# Substitutions in a minibinder against a Lachnospiraceae tetratricopeptide repeat protein

The binder covers a mostly helical surface on a tetratricopeptide repeat-containing protein from Lachnospiraceae. At one end, leucines and isoleucines form a nonpolar patch. From there the site runs along a helix where small and aromatic residues give way to lysines and an arginine. Every structure and binding outcome discussed here is computed rather than measured.

Target sequence: MNIDIPEMLIRAQELQKGGDYTYSRKLYKEFFECNDTHPLRFKALFEVADNYYHAKNYKSAKHGYEDFLEYCSVQEDVTEQESGWIDAYTKLANSRLKMIEQIVDKGKK

Starting binder, 85 residues: SEEEAQKAVDEIIEFLDEYMGKLSAEELEEGVKKIAEKYGIDVKKLNIPEYVDRFMNRSKDEEGFSLEAAKEAAKLVDILEELNQ

In silico complex, binder last:
Amino acid sequence: MNIDIPEMLIRAQELQKGGDYTYSRKLYKEFFECNDTHPLRFKALFEVADNYYHAKNYKSAKHGYEDFLEYCSVQEDVTEQESGWIDAYTKLANSRLKMIEQIVDKGKK
Amino acid sequence: SEEEAQKAVDEIIEFLDEYMGKLSAEELEEGVKKIAEKYGIDVKKLNIPEYVDRFMNRSKDEEGFSLEAAKEAAKLVDILEELNQ
């Protein structure tokens, strides 16, 4: 029902809000790599890409969102909570990919 | 104008925030269309990614890890993308 929020993720979110996108994504990536059954691993992987997005590194962000979507697509026997995170963040990742496409198109003159 | 577009965005977000989960998708769509029409805006030209960002940023830090907040953001994306088709 409620999950304890790991301190590492709280720290990563604070860094992202403060503009330290590099350190934020390193913490999110470390959490993902070290916590392969935690339901928040989906948000962590998404936020690796989203930190690249906020840093305006759209090439790396695009790859990151695509990696996230691929990771979600191969998950089996997920819990109802995990399914909720997957559904929500898959929609957000696809929206971000559309944002990146629009940004790249506007930059072409 | 950009001022009118911003007012429409704000009003649409307030409308969706108040009625999400209370109205059908069709009723929500109609409400968004009426707000856009009020400001003379074509719904298909709304910047859905920007709205998604605003909705997510309105959550407090702890809400960033809330499954309920994530589900609400996803529902908003679904509704706005359906309207933008």
């Amino acid at each position: 029902m409620n999950i304890d929020i790991p301190e590492m993720l709280i720290r990563a979110q604070e860094l992202q809000k403060g503009g330290d996108y590099t350190y934020s994504r390193k913490l999110y990536k470390e959490f993902f790599e070290c916590n392969d059954t935690h339901p928040l691993r989906f948000k962590a992987l998404f936020e690796v890409a989203d930190n690249y997005y906020h840093a305006k590194n759209y090439k790396s962000a695009k790859h990151g969102y695509e990696d996230f979507l691929e990771y979600c697509s191969v998950q089996e026997d997920v819990t109802e909570q995990e399914s909720g995170w997957i559904d929500a963040y898959t929609k957000l990742a696809n929206s971000r990919l559309k944002m990146i496409e629009q940004i790249v198109d506007k930059g072409k003159k | 104008s950009e001022e009118e577009a911003q007012k429409a965005v704000d009003e649409i977000i307030e409308f969706l925030d108040e009625y999400m989960g209370k109205l059908s998708a069709e009723e929500l769509e109609e409400g968004v269309k009426k707000i856009a029409e009020k400001y003379g805006i074509d719904v298909k030209k709304l910047n859905i990614p920007e709205y998604v960002d605003r909705f997510m940023n309105r959550s407090k830090d702890e809400e960033g890890f809330s499954l309920e907040a994530a589900k609400e953001a996803a529902k908003l994306v679904d509704i706005l993308e359906e309207l933008n088709q």

In the starting model, the binder's loop residue F65 nestles among target I5, L9, I10, Q13, L40 and K43. Binder helix 3 sets P49 against target M99 and M56 against target L92, while helix 4 lays L67, A70 and A74 along the target from Q81 to K91. The binder's D53, D61, D78 and E81 form salt bridges with target R96, K17, K91 and K98, respectively.

Each variant is built on and compared with the current lead, which at first is the starting design. All substitutions are in the binder.

## E63Q

E63Q makes no real difference to predicted complex formation. The loop glutamate has no steady partner, and the neutral glutamine only grazes target Y89. Binder N47 gains a hydrogen bond to target Q102 and binder A70 meets target Y89, but binder D61 loses its backbone hydrogen bond to target Q13. These changes may cancel out, and the starting design remains the current lead.

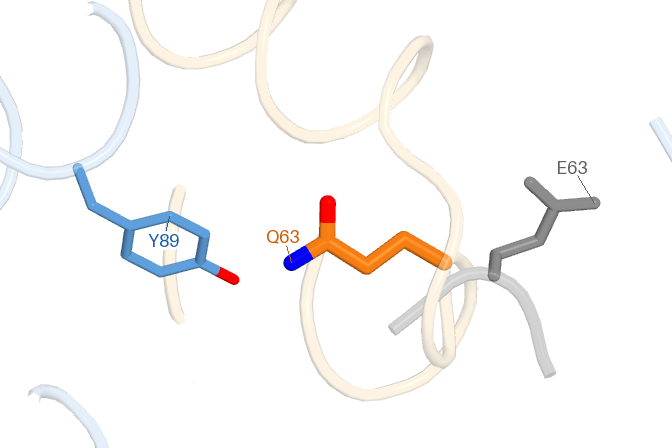
E63Q beside target Y89, with the old side chain in gray, the new one in orange and the target in blue. Each close-up shows one of several predicted models, with close polar atoms joined by dashes; the description keeps to bonds found in a majority of the models.

## V52H, M56Y and A70F

The predicted consequence of V52H, M56Y and A70F is greatly weakened binding. In the current lead, V52 skims target L92, S95 and M99, M56 rests on target L92, and A70 sits against target W85. The variant cannot be placed reliably on the target. The larger rings may crowd the helices apart, though no single substitution can be blamed. None is kept.

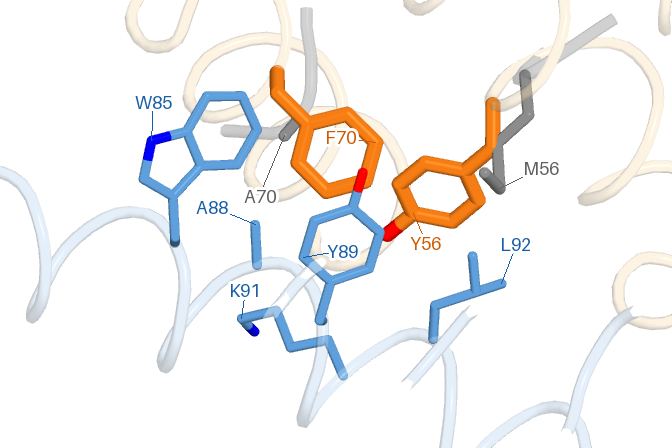
A70F and M56Y with target W85, A88, Y89, K91 and L92.

## N47D, A70L and K71Y

With N47D, A70L and K71Y, predicted binding weakens sharply. Beforehand, loop residue N47 has no steady partner, A70 meets target W85, and K71 brushes target G84 and A88. Afterwards there is no trustworthy bound arrangement. Added bulk on helix 4 is a plausible cause, but the new charge at position 47 could also matter. The set is dropped.

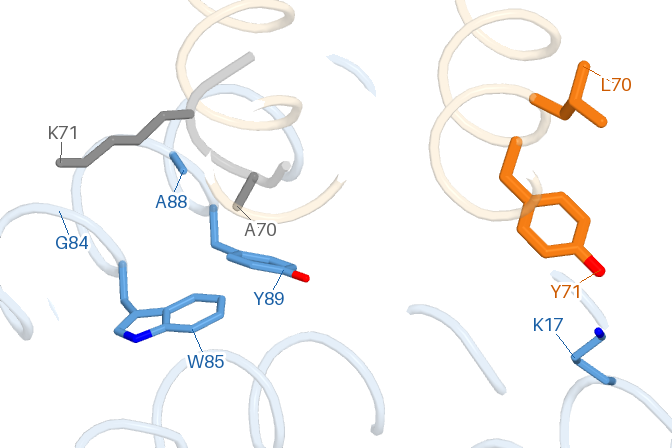
K71Y and A70L laid onto the earlier design's pose, near target K17, G84, W85, A88 and Y89.

## A73G

A73G appears beneficial to predicted binding. Alanine and glycine at this helix 4 position both make only glancing contact with target L92. The differences lie elsewhere: binder N47 hydrogen-bonds to target Q102, binder P49 reaches target K98, and binder V52 settles against target S95. Glycine usually costs helix stability, but removing the methyl group may let the binder seat itself better. This variant becomes the current lead.

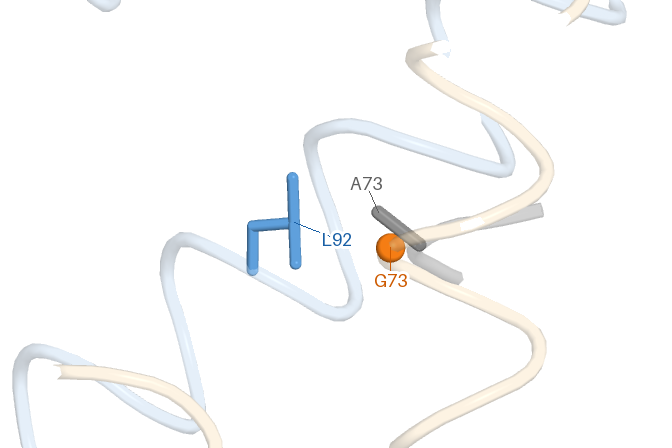
A73G next to target L92.

## E63Q on the A73G background

For predicted complex formation, E63Q now means a loss. Where glutamate has no steady contact, glutamine hydrogen-bonds to target Y89. Binder N57, V77 and E81 also pick up target R96, L92 and S95, respectively, but the contacts that came with A73G disappear. New hydrogen bonds seem not to pay for those losses, and the substitution is left out.

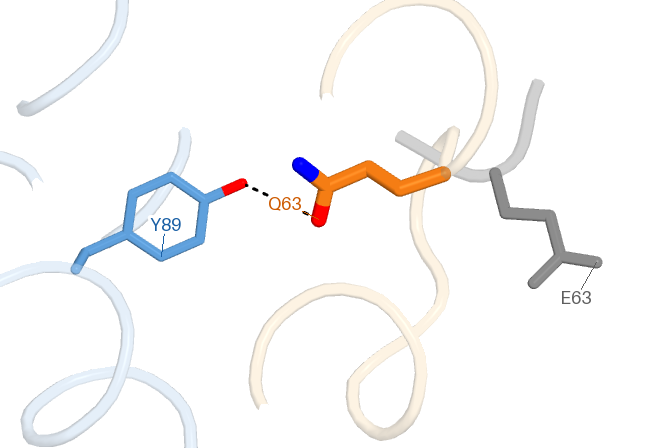
E63Q in the A73G background, shown with target Y89.

## N47I, M56Y and A70Y

The modelled consequence of N47I, M56Y and A70Y is much weaker binding. Isoleucine cannot make the side-chain hydrogen bond that N47 offers target Q102. Tyrosine at 56 keeps target L92 but trades target F46 and R96 for S95, and tyrosine at 70 keeps target Y89 but trades target W85 for A88. Binder G64 also loses its backbone hydrogen bond to target K43. The rings may be displacing the binder, although their effect is not isolated. The current lead stands.

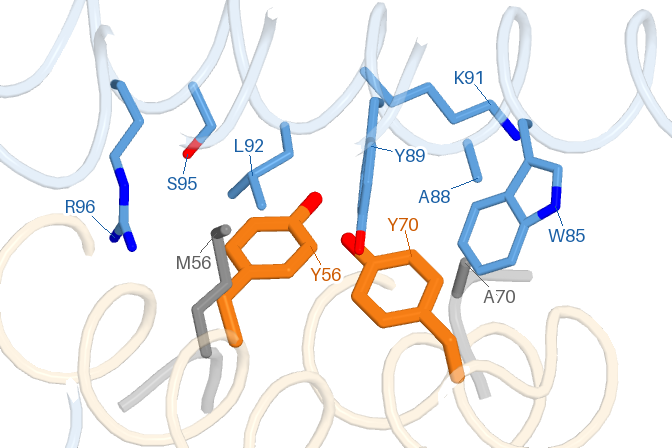
M56Y and A70Y among target W85, A88, Y89, K91, L92, S95 and R96.

## Q6K

With Q6K, expected binding falls steeply. Neither residue at this helix 1 position has a steady target contact. Even so, binder N47 and P49 lose target Q102 and binder D53 loses its hydrogen bond to target Y53, while binder V52 gains target M99. Nothing in the local contacts explains this distant effect. Q6 stays.

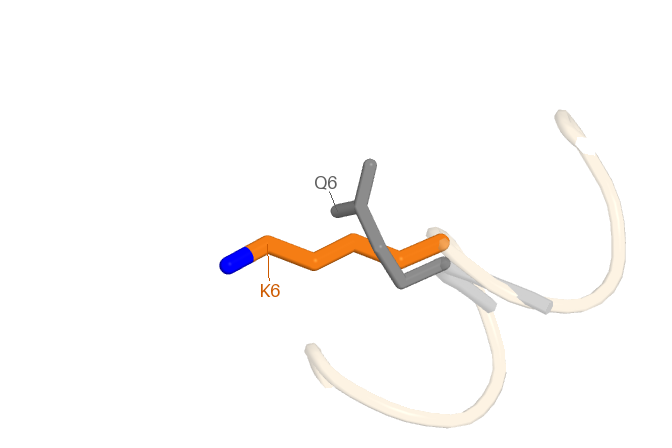
Q6K, with no target residue near enough to draw.

## E62L

E62L appears favorable for modelled binding. Neither version of this loop residue holds the target steadily. Elsewhere, binder N57 gains a hydrogen bond to target R96 as binder M56 loses contact with that arginine. Replacing a charge with a nonpolar group may alter the loop's preferred shape, but the contacts give no clear explanation. E62L joins A73G in the current lead.

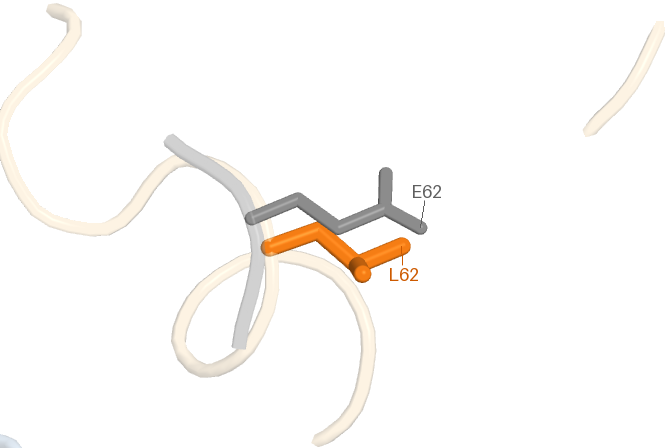
E62L, with no target residue within drawing range.

## A36L, Y51F and E63Q

A36L, Y51F and E63Q together bring a large gain in predicted complex formation. Positions 36 in helix 2 and 51 in helix 3 have no steady target contact before or after, while position 63 goes from none to light contact with target Q13, K17 and K43. Binder D78 gains packing against target K91, whereas binder V52, N57 and D61 lose interactions with target S95, R96 and K17, respectively.

That exchange hardly explains the result. The more hydrophobic L36 and F51 might improve the binder's own packing, and E63Q alone does not help in earlier backgrounds, but the credit belongs to the combination. All three are carried forward.

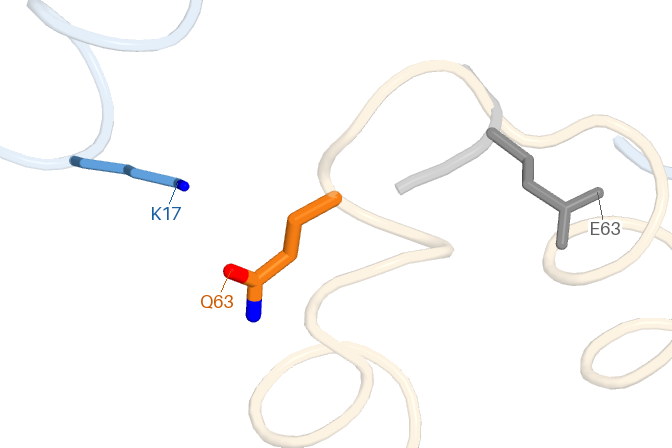
E63Q near target K17, with the old binder laid onto the new pose.

## K71A

The computed consequence of K71A is far weaker binding. The helix 4 lysine lightly touches target G84 and A88, and alanine retains only the touch on A88. Binder N47, P49 and A70 lose target Q102, K98 and Y89, respectively, despite new contacts that include a hydrogen bond from binder Q63 to target Y89. The lysine's length or charge may help position the helix, and it is retained.

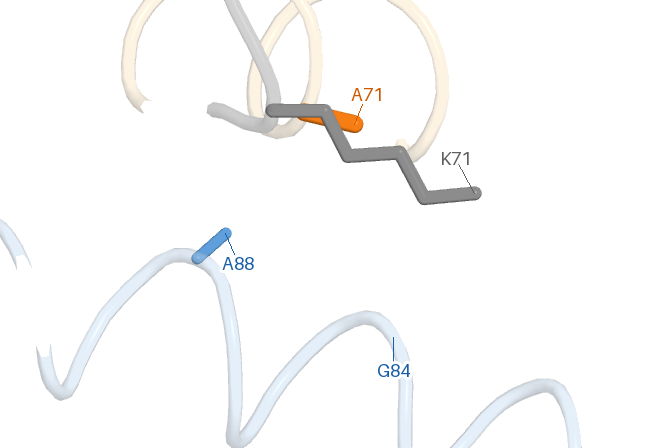
K71A opposite target G84 and A88.

## P49Y, F65L and A74P

With P49Y, F65L and A74P, predicted binding weakens greatly. In the current lead, P49 lies against target K98 and M99, F65 fills the nonpolar patch, and A74 meets target A88 and K91. The variant has no dependable placement. Proline could disrupt helix 4, leucine could underfill the patch, and tyrosine could crowd its neighbors, but these effects cannot be separated. All three are discarded.

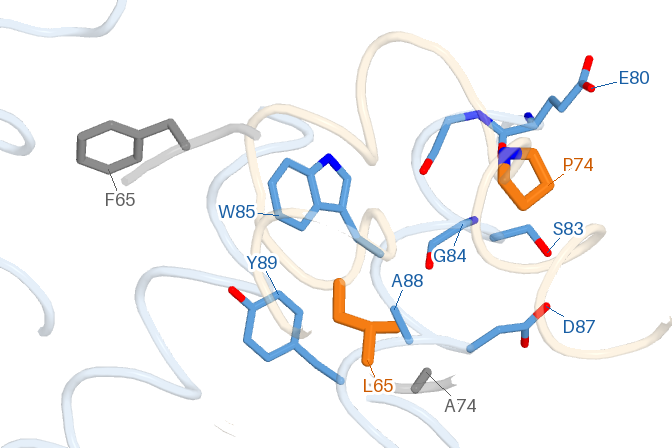
F65L and A74P laid onto the earlier design's pose, with target residues including Q81, G84, W85, A88 and Y89.

## N47L

N47L appears strongly detrimental to predicted binding. Leucine is close to asparagine in size but lacks its amide, so the hydrogen bond to target Q102 goes with no steady contact in its place. The binder shifts, gaining contacts with target M99, R96 and F46 while binder P49 leaves target K98 and binder A70 leaves target Y89. The amide may help hold the binder in register, and N47 stays.

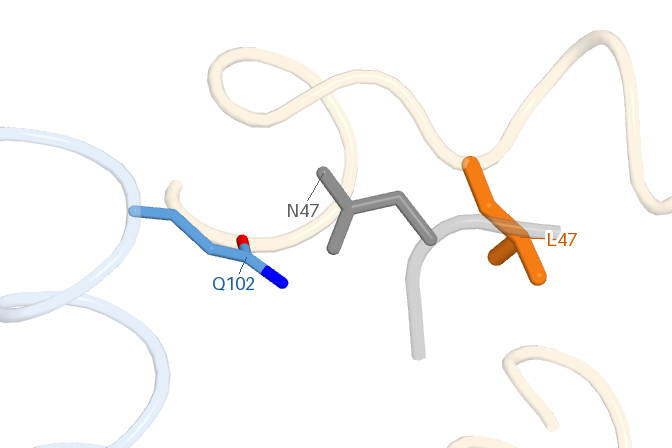
N47L beside target Q102.

## F65K

For modelled complex formation, F65K is a loss. Phenylalanine contacts target I5, L9, I10, Q13, L40 and K43, whereas lysine finds no steady partner, probably because burying a charge in this greasy patch is costly. Binder D61, S66 and L67 make new contacts with target K17, Q13 and L40, respectively, which may partly compensate. The current lead is unchanged.

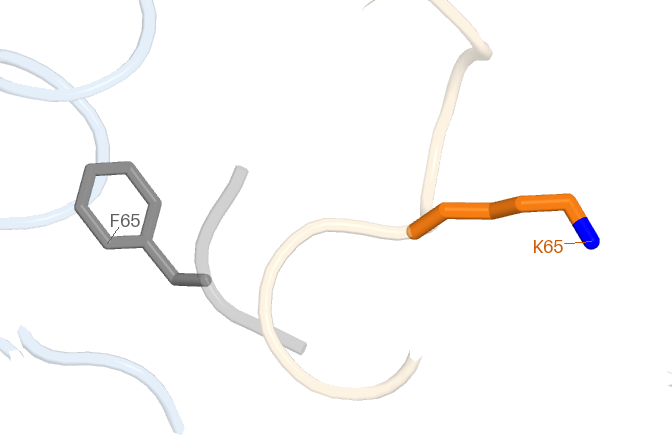
F65K with the old binder laid onto the new pose and no target residue close enough to draw.

## P49D, E50N and D78L

The expected consequence of P49D, E50N and D78L is greatly weakened binding. Position 49 exchanges target K98 and M99 for Q102, and position 50 loses its faint contact with target M99. Leucine at 78 still leans on target K91 but cannot form the salt bridge. The hydrogen bond from binder N47 to target Q102 also goes. Losing the proline's fit and losing the charge pair could both contribute, and the set is not kept.

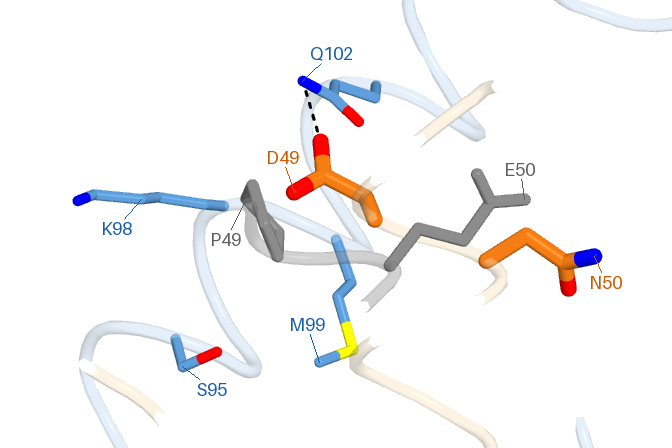
P49D and E50N with target S95, K98, M99 and Q102.

## F65H

With F65H, computed binding drops sharply. The phenylalanine's seat between target I5, L9, L40 and their neighbors gives way to a complex too uncertain to interpret. Histidine is aromatic but smaller and more polar, which suggests that the patch needs a hydrophobic side chain and that a ring alone is insufficient. F65 is retained.

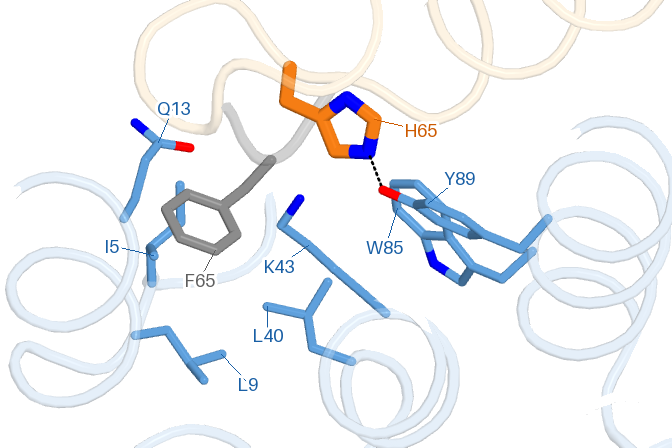
F65H with target I5, L9, Q13, L40, K43, W85 and Y89.

## A74L

A74L appears highly detrimental to modelled binding. Leucine touches target A88 and K91 just as alanine does. Further along helix 4, however, binder D78 loses its packing against target K91 and binder E81 loses its salt bridge to target K98. Helix 3 gains contacts with target M99 and R96, so the larger side chain may act as a wedge that tilts the binder. Alanine stays.

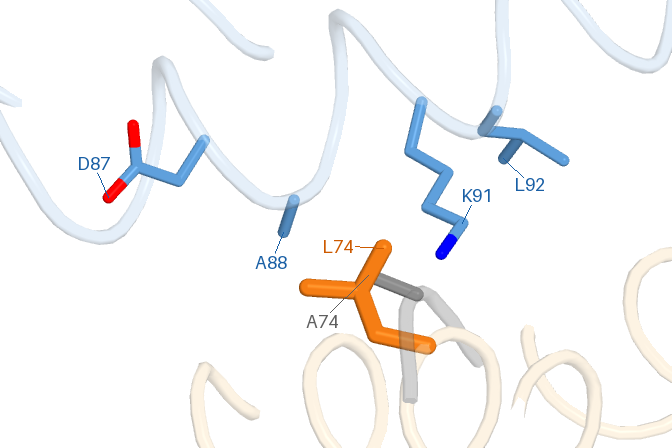
A74L facing target D87, A88, K91 and L92.

## L67F

L67F amounts to a loss for predicted complex formation. Leucine lies against target G84 and W85, while phenylalanine keeps W85 and reaches toward target M1, I5 and L40. Binder F65 meanwhile loses target I10. The new ring may be competing for the patch that F65 already occupies, and it is not adopted.

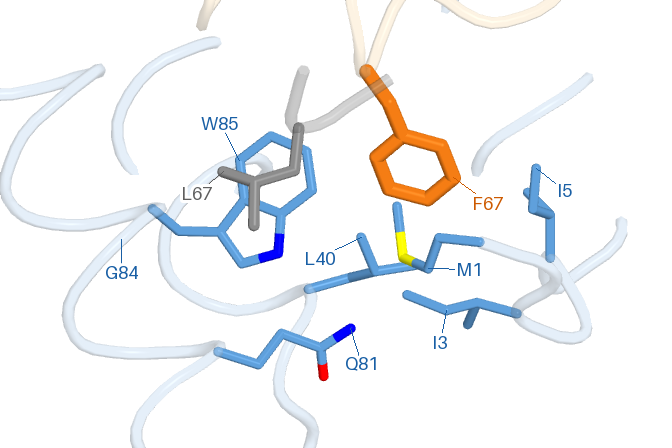
L67F among target M1, I3, I5, L40, Q81, G84 and W85.

## The design with A36L, Y51F, E62L, E63Q and A73G

The best design overall carries these five substitutions. It is predicted to bind far better than the start, and its interface is modelled with confidence.

Final sequence: SEEEAQKAVDEIIEFLDEYMGKLSAEELEEGVKKILEKYGIDVKKLNIPEFVDRFMNRSKDLQGFSLEAAKEGAKLVDILEELNQ

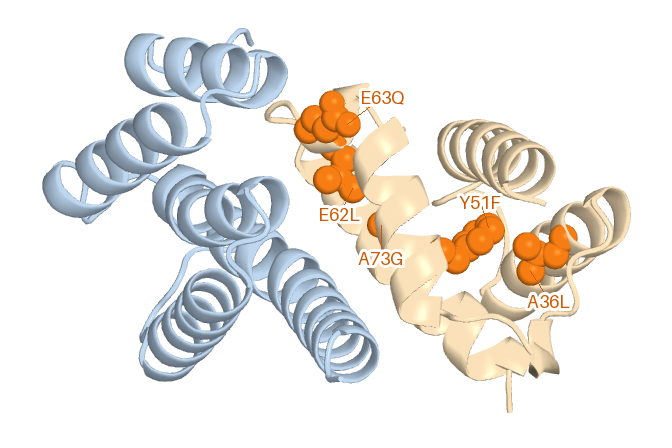
The whole final complex, with the target in pale blue, the binder in pale orange and side chains that differ from the start as orange spheres.

The predictions favor phenylalanine at binder position 65 for the target's nonpolar patch, with the nearby backbone of binder L62 and G64 hydrogen-bonding to target K43. Along helix 4 they favor modest side chains: leucine at 67 against target G84 and W85, alanine at 74 against target A88 and K91, and alanine at 70 against target Y89. On helix 3, P49 covers target K98 and M99, and the flexible M56 fits target F46, L92 and R96. The evidence for binder positions 49, 56 and 70 comes only from combined substitutions.

Around that packing, the favored design keeps an amide at 47 for target Q102, lysine at 71, and acids at 53, 78 and 81 for target R96, K91 and K98. The predicted gains come from positions with little direct side-chain contact, although Q6K shows that such positions can also be costly. The models argue against a polar or charged residue at 65, a nonpolar one at 47, a second aromatic ring at 67, and extra bulk where the helices meet, most clearly at 74.